# Fitting a nanobody to a HicB-like antitoxin domain

How can one binder suit a surface that is oily in some places and polar or acidic in others? That is the problem posed by this HicB-like antitoxin domain-containing protein from Bacteroidota, where a helix bearing aromatic side chains lies beside strands of mixed chemistry. The binder is a 116-residue nanobody, numbered sequentially along its chain. Every structure here, and every gain, loss or tie, is a computational estimate rather than a measurement.

Target sequence: MTITAIIEQGEDGWLVGQLKEFPAVIDQGKTVEELKQNLLAGLQFYLEVQADLTTQEYAGRTYTQESLVA

Starting nanobody: EVQLVESGGGLVQAGGSLGLSCSASGLLLVFGIAGWYRQAPGKQREFVARITISGSINYADTVKGRFTISRDNAKNTVYLQMNSLKPEDTAVYYCSSQPTLDERYWGQGTLVTVSS

Modelled complex:
């Protein structure tokens, strides 16, 4: 699966980017490389927060967890 | 039901300091872009500072070195520490949250007055 950055010229000379596959992941950088690194770091944090929120929905419920590797 | 509530505004003398906070409900400030804008009477709203999901921070040139944005994800709150205040910093300060590029929310604003 390829993750795509959509990049625009932002205000103040910075680049602004959004992940096409994860629209809530928005970040910035002075170069394309910095922006790509920030978007990937942002994606990792986004997934961690979403995982925590999902687990919270199961508070007080009986469940099991199984890891998947793709 | 998204609400952004700013606090901490007030009257301060030039050279002084003031801390602003913005508490959010109905969304998480860590997602997308959170930031601060300000609007002086008779002027357009202008960018002050922003912080992104990765923690990338940017400031307007007019406040760089004097203002500091920070975020407390556990409290769902973003802060603006303002030091070395000048009369030209007088404005209504607005908290902003941009969870997507096409969606932006604003607080009601908090007035900062810097006297000479």
């Amino acid at each position: 699966m390829t993750i795509t950055a959509i990049i625009e010229q932002g205000e103040d000379g910075w680049l602004v980017g959004q992940l096409k596959e994860f629209p809530a992941v928005i970040d910035q950088g002075k170069t394309v490389e910095e922006l790509k690194q920030n978007l990937l770091a942002g994606l990792q944090f986004y997934l961690e927060v979403q995982a925590d929120l999902t687990t919270q929905e199961y508070a007080g419920r009986t469940y099991t967890q199984e890891s998947l590797v793709a | 039901e998204v609400q952004l509530v700013e606090s901490g505004g007030g009257l301060v003398q030039a050279g002084g300091s003031l801390g602003l906070s913005c508490s959010a409900s109905g969304l998480l400030l860590v997602f997308g872009i959170a930031g601060w804008y300000r609007q002086a009477p008779g002027k357009q709203r202008e960018f002050v500072a922003r912080i992104t999901i990765s923690g990338s921070i940017n400031y307007a040139d007019t406040v760089k070195g004097r203002f500091t944005i920070s975020r407390d994800n556990a409290k769902n709150t973003v802060y603006l520490q303002m030091n070395s205040l000048k009369p030209e910093d007088t404005a209504v300060y607005y908290c902003s949250s941009q969870p997507t590029l096409d969606e932006r929310y604003w607080g009601q604003g908090t007035l900062v007055t810097v006297s000479s």

Each mutant is made from, and compared with, the best design so far, called the incumbent. Edits are always to the binder.

## The helix face and the CDR2 contacts

Problem: With valine in place of Phe31 and serine in place of Ile53, does the nanobody bind more or less avidly?

Solution: Less avidly, the prediction suggests. In the incumbent, Phe31 of CDR1 rests against target Tyr46, Val49 and Gln50, and Ile53 of CDR2 against target Gly42 and Tyr46. Shrinking both plausibly uncovers the helix, but the mutant cannot be placed reliably enough to tell.

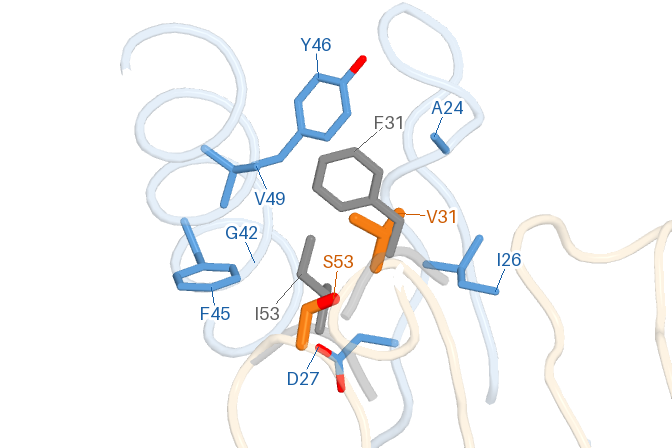
Valine at 31 and serine at 53 near target Phe45, Tyr46 and Val49, with old side chains gray, new ones orange and target residues blue. Throughout, dashed lines are the polar contacts of just the one model drawn; the text counts only contacts that most of the models share.

Problem: Is a mutant with asparagine in place of Arg50, serine in place of Asn58 and valine in place of Pro99 predicted to bind more strongly?

Solution: Yes, and it becomes the incumbent. Positions 50 and 58 give up a salt bridge and a hydrogen bond to target Asp12, but still hydrogen-bond to target Gln28 and Trp14, respectively. Val99 in CDR3, like the proline, only grazes the target. Elsewhere, binder Tyr37, Ile53 and Gln98 gain contacts while others are lost, so no single edit earns the credit.

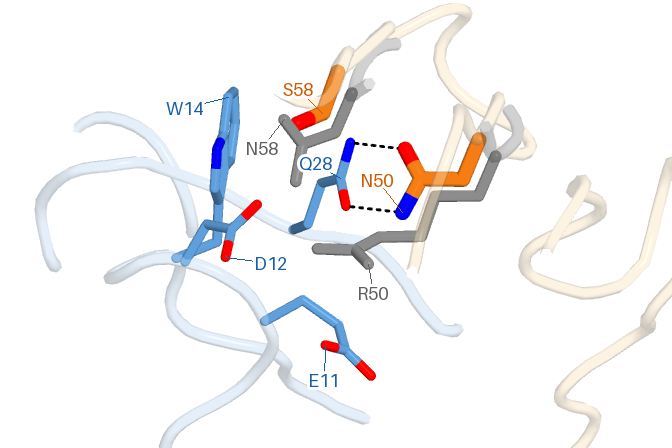
Asparagine at 50 and serine at 58 with target Asp12, Trp14 and Gln28.

Problem: Tag the mutant with glutamine in place of Ser54 and threonine in place of Ser56 as better, worse or a tie.

Solution: Far worse, as computed. Ser54 hydrogen-bonds to target Asp27 through both backbone and side chain, and Ser56 bonds to target Gln28. Larger residues may crowd this CDR2 turn, though the mutant's placement is too uncertain to show it.

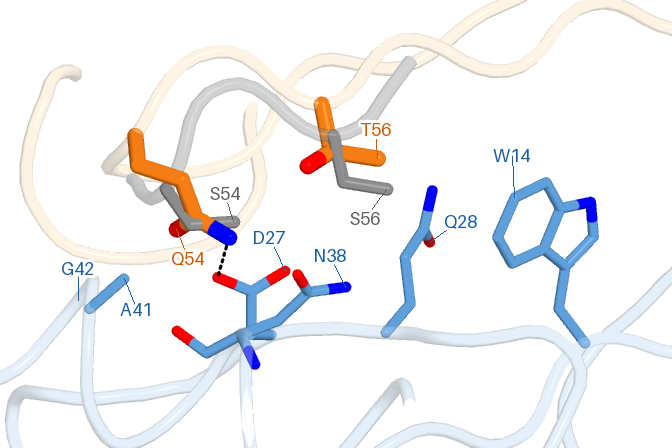
Glutamine at 54 and threonine at 56 near target Asp27, Gln28 and Asn38.

Problem: Does arginine in place of Asn50, with threonine in place of Ile53, gain or lose affinity?

Solution: It loses predicted affinity. Arg50 adds a salt bridge to target Glu11, but Thr53 no longer reaches target Tyr46, and binder Ser58 switches its hydrogen bond from target Trp14 to Gln28. The new charge pair apparently cannot make up for the losses.

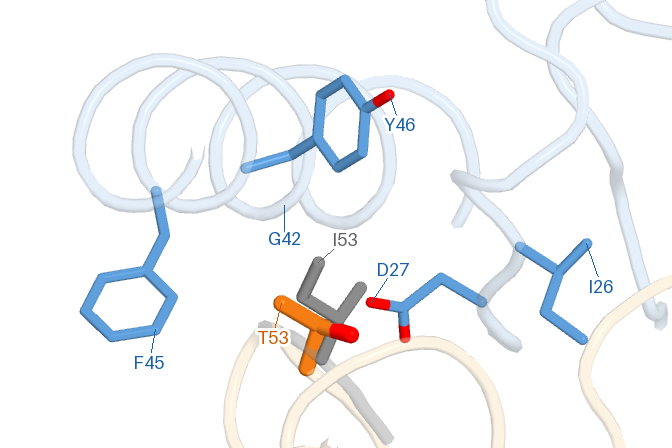
Threonine at 53 with target Gly42, Phe45 and Tyr46.

## The edges of the site

Problem: Is the mutant with valine in place of Leu28 a worse binder than the incumbent?

Solution: No, it is predicted to be about equivalent, and the incumbent stays. Leu28 in CDR1 only brushes target Leu53, so there is probably little to lose when valine falls short of it.

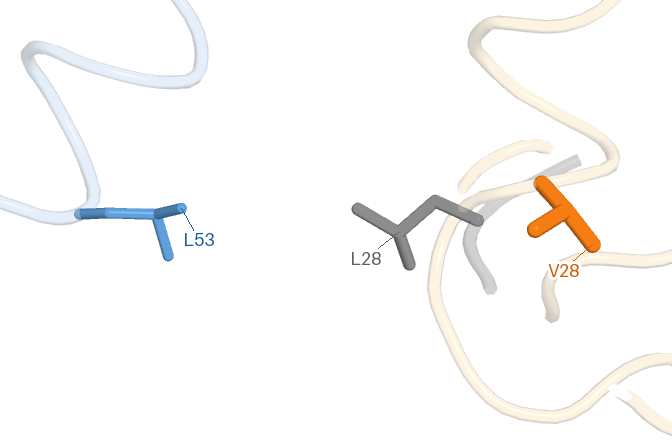
Valine at 28 near target Leu53.

Problem: With proline in place of Phe31, aspartate in place of Ser56 and tryptophan in place of Ser58, is binding more or less avid?

Solution: Much less avid, in the model. Pro31 loses hold of the helix, and binder Val30 and Ile53 shed contacts there too. Asp56 keeps the bond to target Gln28 but brings a negative charge near target Glu34. Trp58 lies against target Trp14 and Lys30 without serine's hydrogen bond. Any of these could contribute.

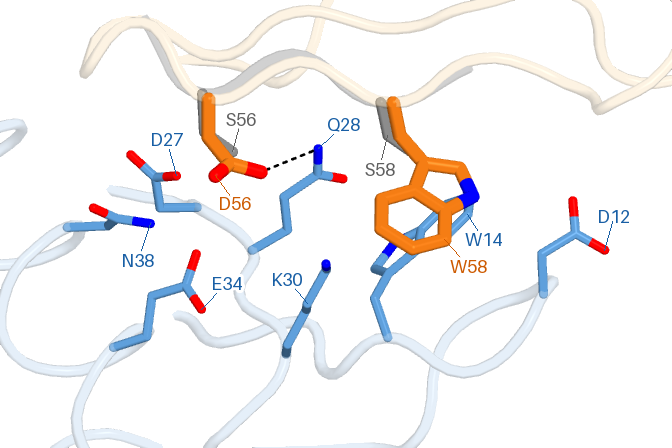
Aspartate at 56 and tryptophan at 58 with target Trp14, Gln28, Lys30 and Glu34.

Problem: Is arginine in place of Thr100 predicted to strengthen binding?

Solution: Yes, and this mutant takes over as incumbent. Threonine hardly meets the target, whereas the longer arginine lies along target Gln18 and Pro23. Binder Asp102 also no longer sits close to the like charge of target Glu8. Both changes plausibly help, and no new salt bridge is involved.

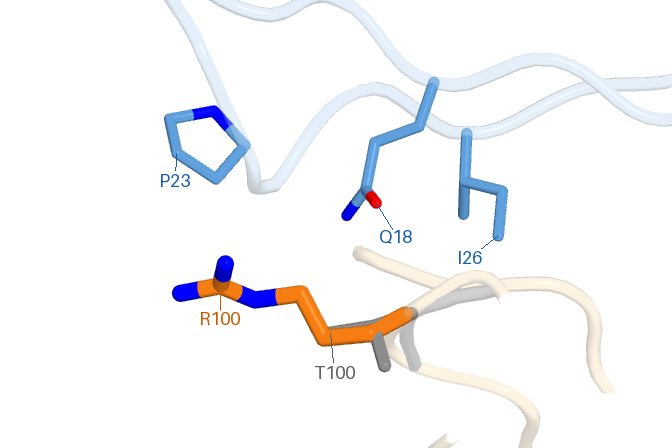
Arginine at 100 with target Gln18, Pro23 and Ile26.

Problem: Tag the mutant with tyrosine in place of Leu28 and arginine in place of Ser58: better, worse or tie?

Solution: Better by prediction, so both edits carry forward. Arg58 trades a hydrogen bond to target Trp14 for salt bridges with target Glu11 and Asp12, while still leaning on the tryptophan. Tyr28 settles against target Leu53, as does binder Phe31. Both ends of the site gain, and their shares cannot be separated.

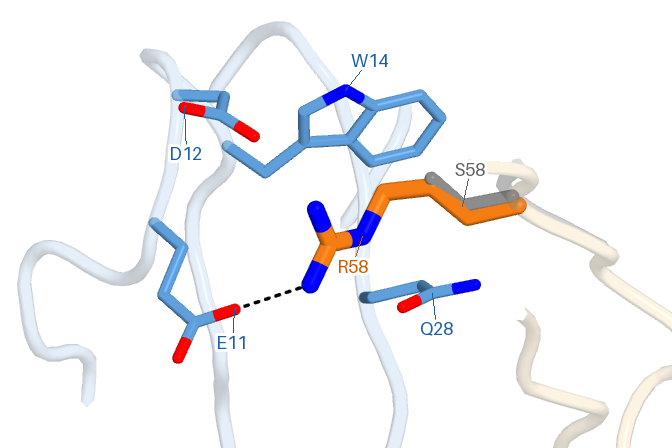
Arginine at 58 with target Glu11, Asp12 and Trp14.

## The helix and the neighboring strands

Problem: Does tyrosine in place of Ile53, with glutamine in place of Ser54, gain or lose affinity?

Solution: It loses a great deal of predicted affinity. Tyr53 hydrogen-bonds to the backbone of target Gly42 but leaves target Tyr46. Gln54 touches target Ala41 and forfeits both bonds to target Asp27. CDR1 also slips off target Leu53, suggesting that the added bulk disturbs the wider fit.

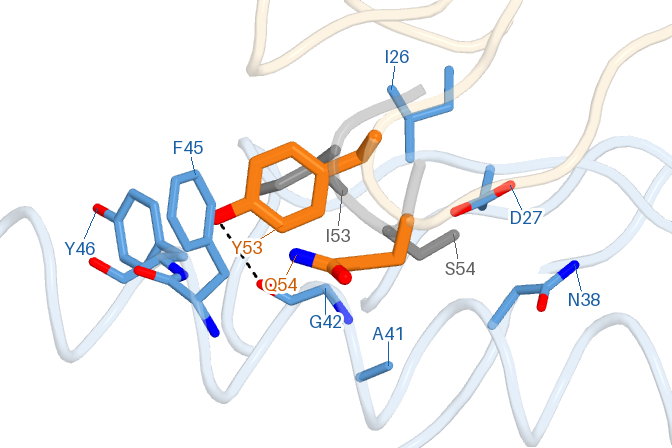
Tyrosine at 53 and glutamine at 54 with target Asp27, Ala41, Gly42 and Tyr46.

Problem: Is a mutant with tryptophan in place of Phe31, isoleucine in place of Ser54 and isoleucine in place of Val99 worse than the incumbent?

Solution: Yes, it is computed to be far worse. Trp31 picks up target Phe45 but drops target Ala24 and Leu53. Ile54, lacking a hydroxyl, makes no bond to target Asp27, and Ile99 loses the backbone hydrogen bond that Val99 now makes to target Gln18. Extra hydrophobic bulk seems a poor exchange for these bonds.

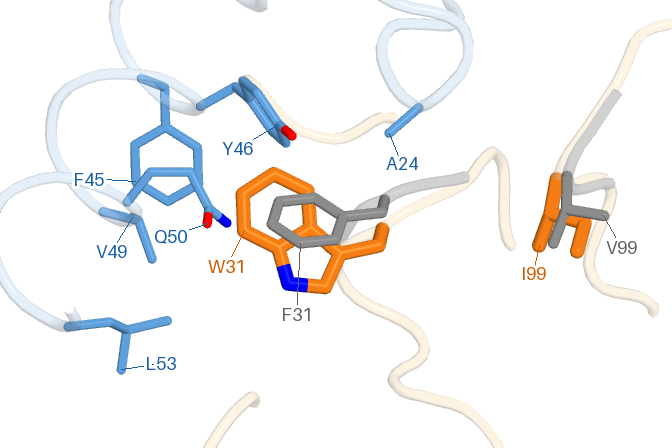
Tryptophan at 31 and isoleucine at 99, with target Ala24, Phe45, Tyr46 and Val49.

Problem: With arginine in place of Asn50, valine in place of Gln98 and methionine in place of Leu101, is binding more or less avid?

Solution: Far less avid, the model indicates. Arg50 keeps the bond to target Gln28 but finds no salt bridge, and Val98 withdraws from target Ile26. Met101 loses leucine's contacts with target Ile6 and Glu8 and its backbone bond to target Gln18. A looser CDR3 is a plausible cause.

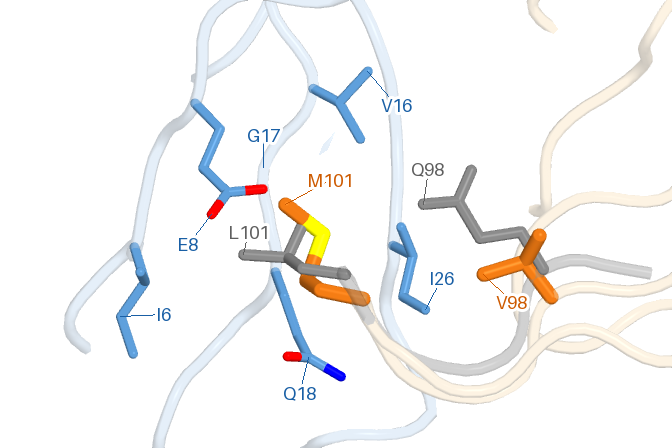
Methionine at 101 and valine at 98 with target Ile6, Val16, Gln18 and Ile26.

## CDR1 and its partner loops

Problem: Is serine in place of Phe31 predicted to strengthen binding?

Solution: No, it appears to weaken it greatly. The phenyl ring spans target Ala24, Tyr46, Val49 and Leu53, while serine merely skims target Ala24 and Ile26. This lone edit shows that Phe31 matters, most likely by burying a hydrophobic patch.

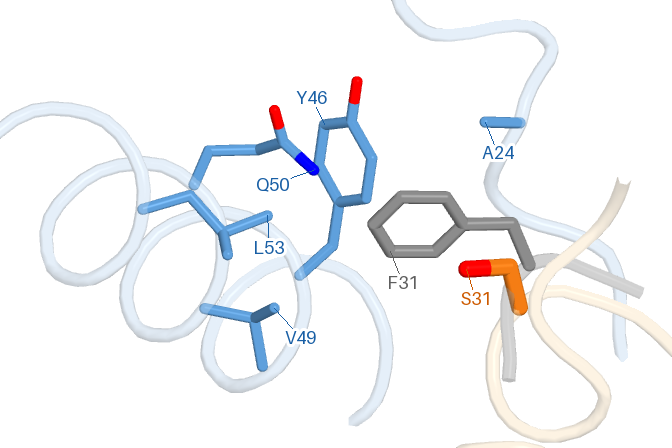
Serine at 31 with target Ala24, Tyr46, Val49 and Leu53.

Problem: Tag the mutant with methionine in place of Gly32: better, worse or tie?

Solution: Worse, as modelled. Glycine makes only faint contact, and methionine makes none that lasts. Yet binder Tyr28 and Phe31 both lose target Leu53, so glycine may permit the loop shape that positions them.

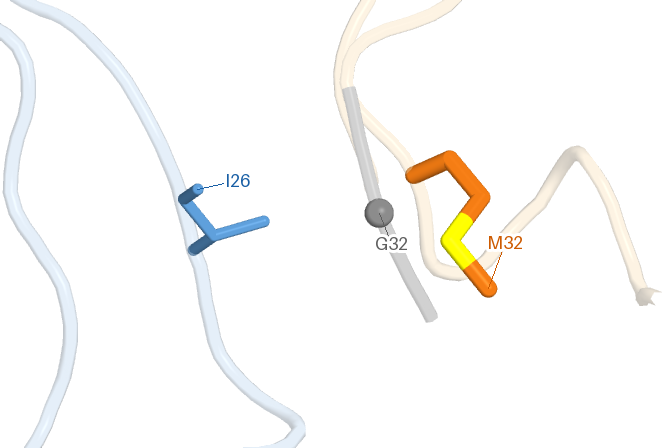
Methionine at 32 near target Ile26.

Problem: Does lysine in place of Arg58, with phenylalanine in place of Leu101, gain or lose affinity?

Solution: Predicted affinity falls sharply. Lysine keeps the charge, but exchanges both salt bridges for a hydrogen bond to the backbone of target Glu11. Phe101 gains target Ile26 while losing target Ile6 and the backbone bond to target Gln18. Shape seems to count alongside charge and hydrophobicity, though neither edit is isolated.

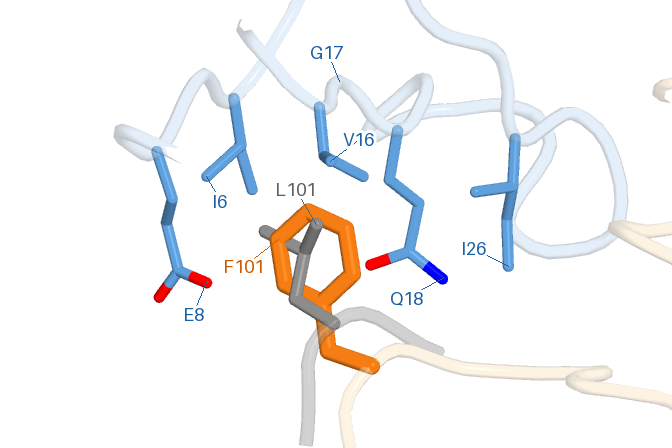
Phenylalanine at 101 with target Ile6, Val16, Gln18 and Ile26.

Problem: Is a mutant with glycine in place of Phe31 and proline in place of Arg100 worse than the incumbent?

Solution: Yes, far worse by prediction. Glycine leaves the helix patch bare. Proline loses arginine's close fit and the hydrogen bond it now makes to the backbone of target Pro23, and neighboring CDR3 contacts fade. Losing the ring could be enough by itself, so proline's share is unclear.

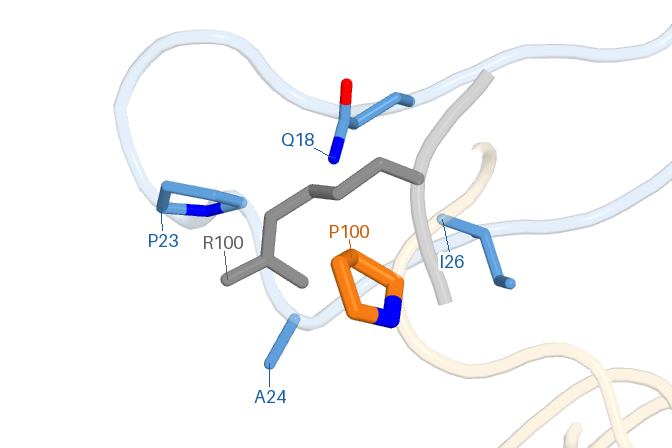
Proline at 100 with target Gln18, Pro23 and Ile26.

Problem: With tyrosine in place of Phe31 and glutamine in place of Ser54, is binding more or less avid?

Solution: Much less avid, as computed. Tyr31 adds a hydrogen bond to target Gln50 but loses target Leu53. Gln54 touches more of the helix, yet lacks serine's backbone bond to target Asp27. Binder Arg100 also lets go of target Gln18 and Pro23, hinting that the whole nanobody sits differently.

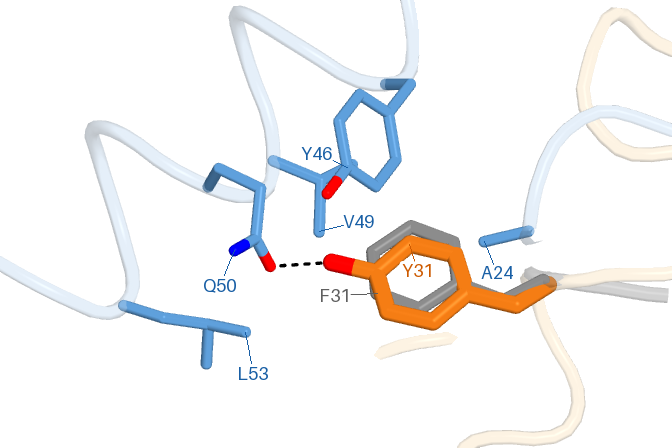
Tyrosine at 31 with target Tyr46, Val49, Gln50 and Leu53.

## What the target wants

The best design overall carries Tyr28, Asn50, Arg58, Val99 and Arg100. It is predicted to bind far better than the start, with a confidently modelled interface.

Final nanobody: EVQLVESGGGLVQAGGSLGLSCSASGLYLVFGIAGWYRQAPGKQREFVANITISGSIRYADTVKGRFTISRDNAKNTVYLQMNSLKPEDTAVYYCSSQVRLDERYWGQGTLVTVSS

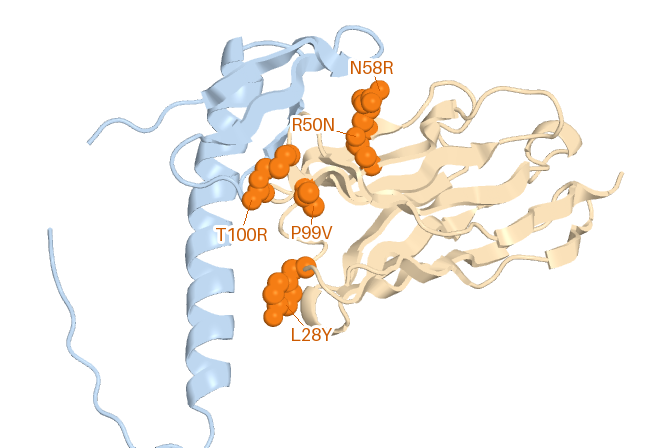
The final complex, with the target pale blue, the binder pale orange and side chains that differ from the start as orange spheres.

On the target's helix, the predictions favor hydrophobic cover from binder Phe31 and Ile53, flanked by Tyr28 and Val30, with glycine kept at 32. Against target Asp27 and Gln28, they favor compact hydrogen-bonding residues: Asn50, Thr52, Ser54 and Ser56. Binder Arg58 suits the acidic target pair Glu11 and Asp12. In CDR3, Arg100 reaches target Pro23, Leu101 fits across the strands, and the backbones of Val99 and Leu101 bond to target Gln18.

The clearest things to avoid are a small polar residue at 31 and bulk at 32. Mutants that enlarge Ser54, replace Ile53 or Leu101, or put an acid near target Glu34 also fare poorly in the predictions, although those edits always come with others.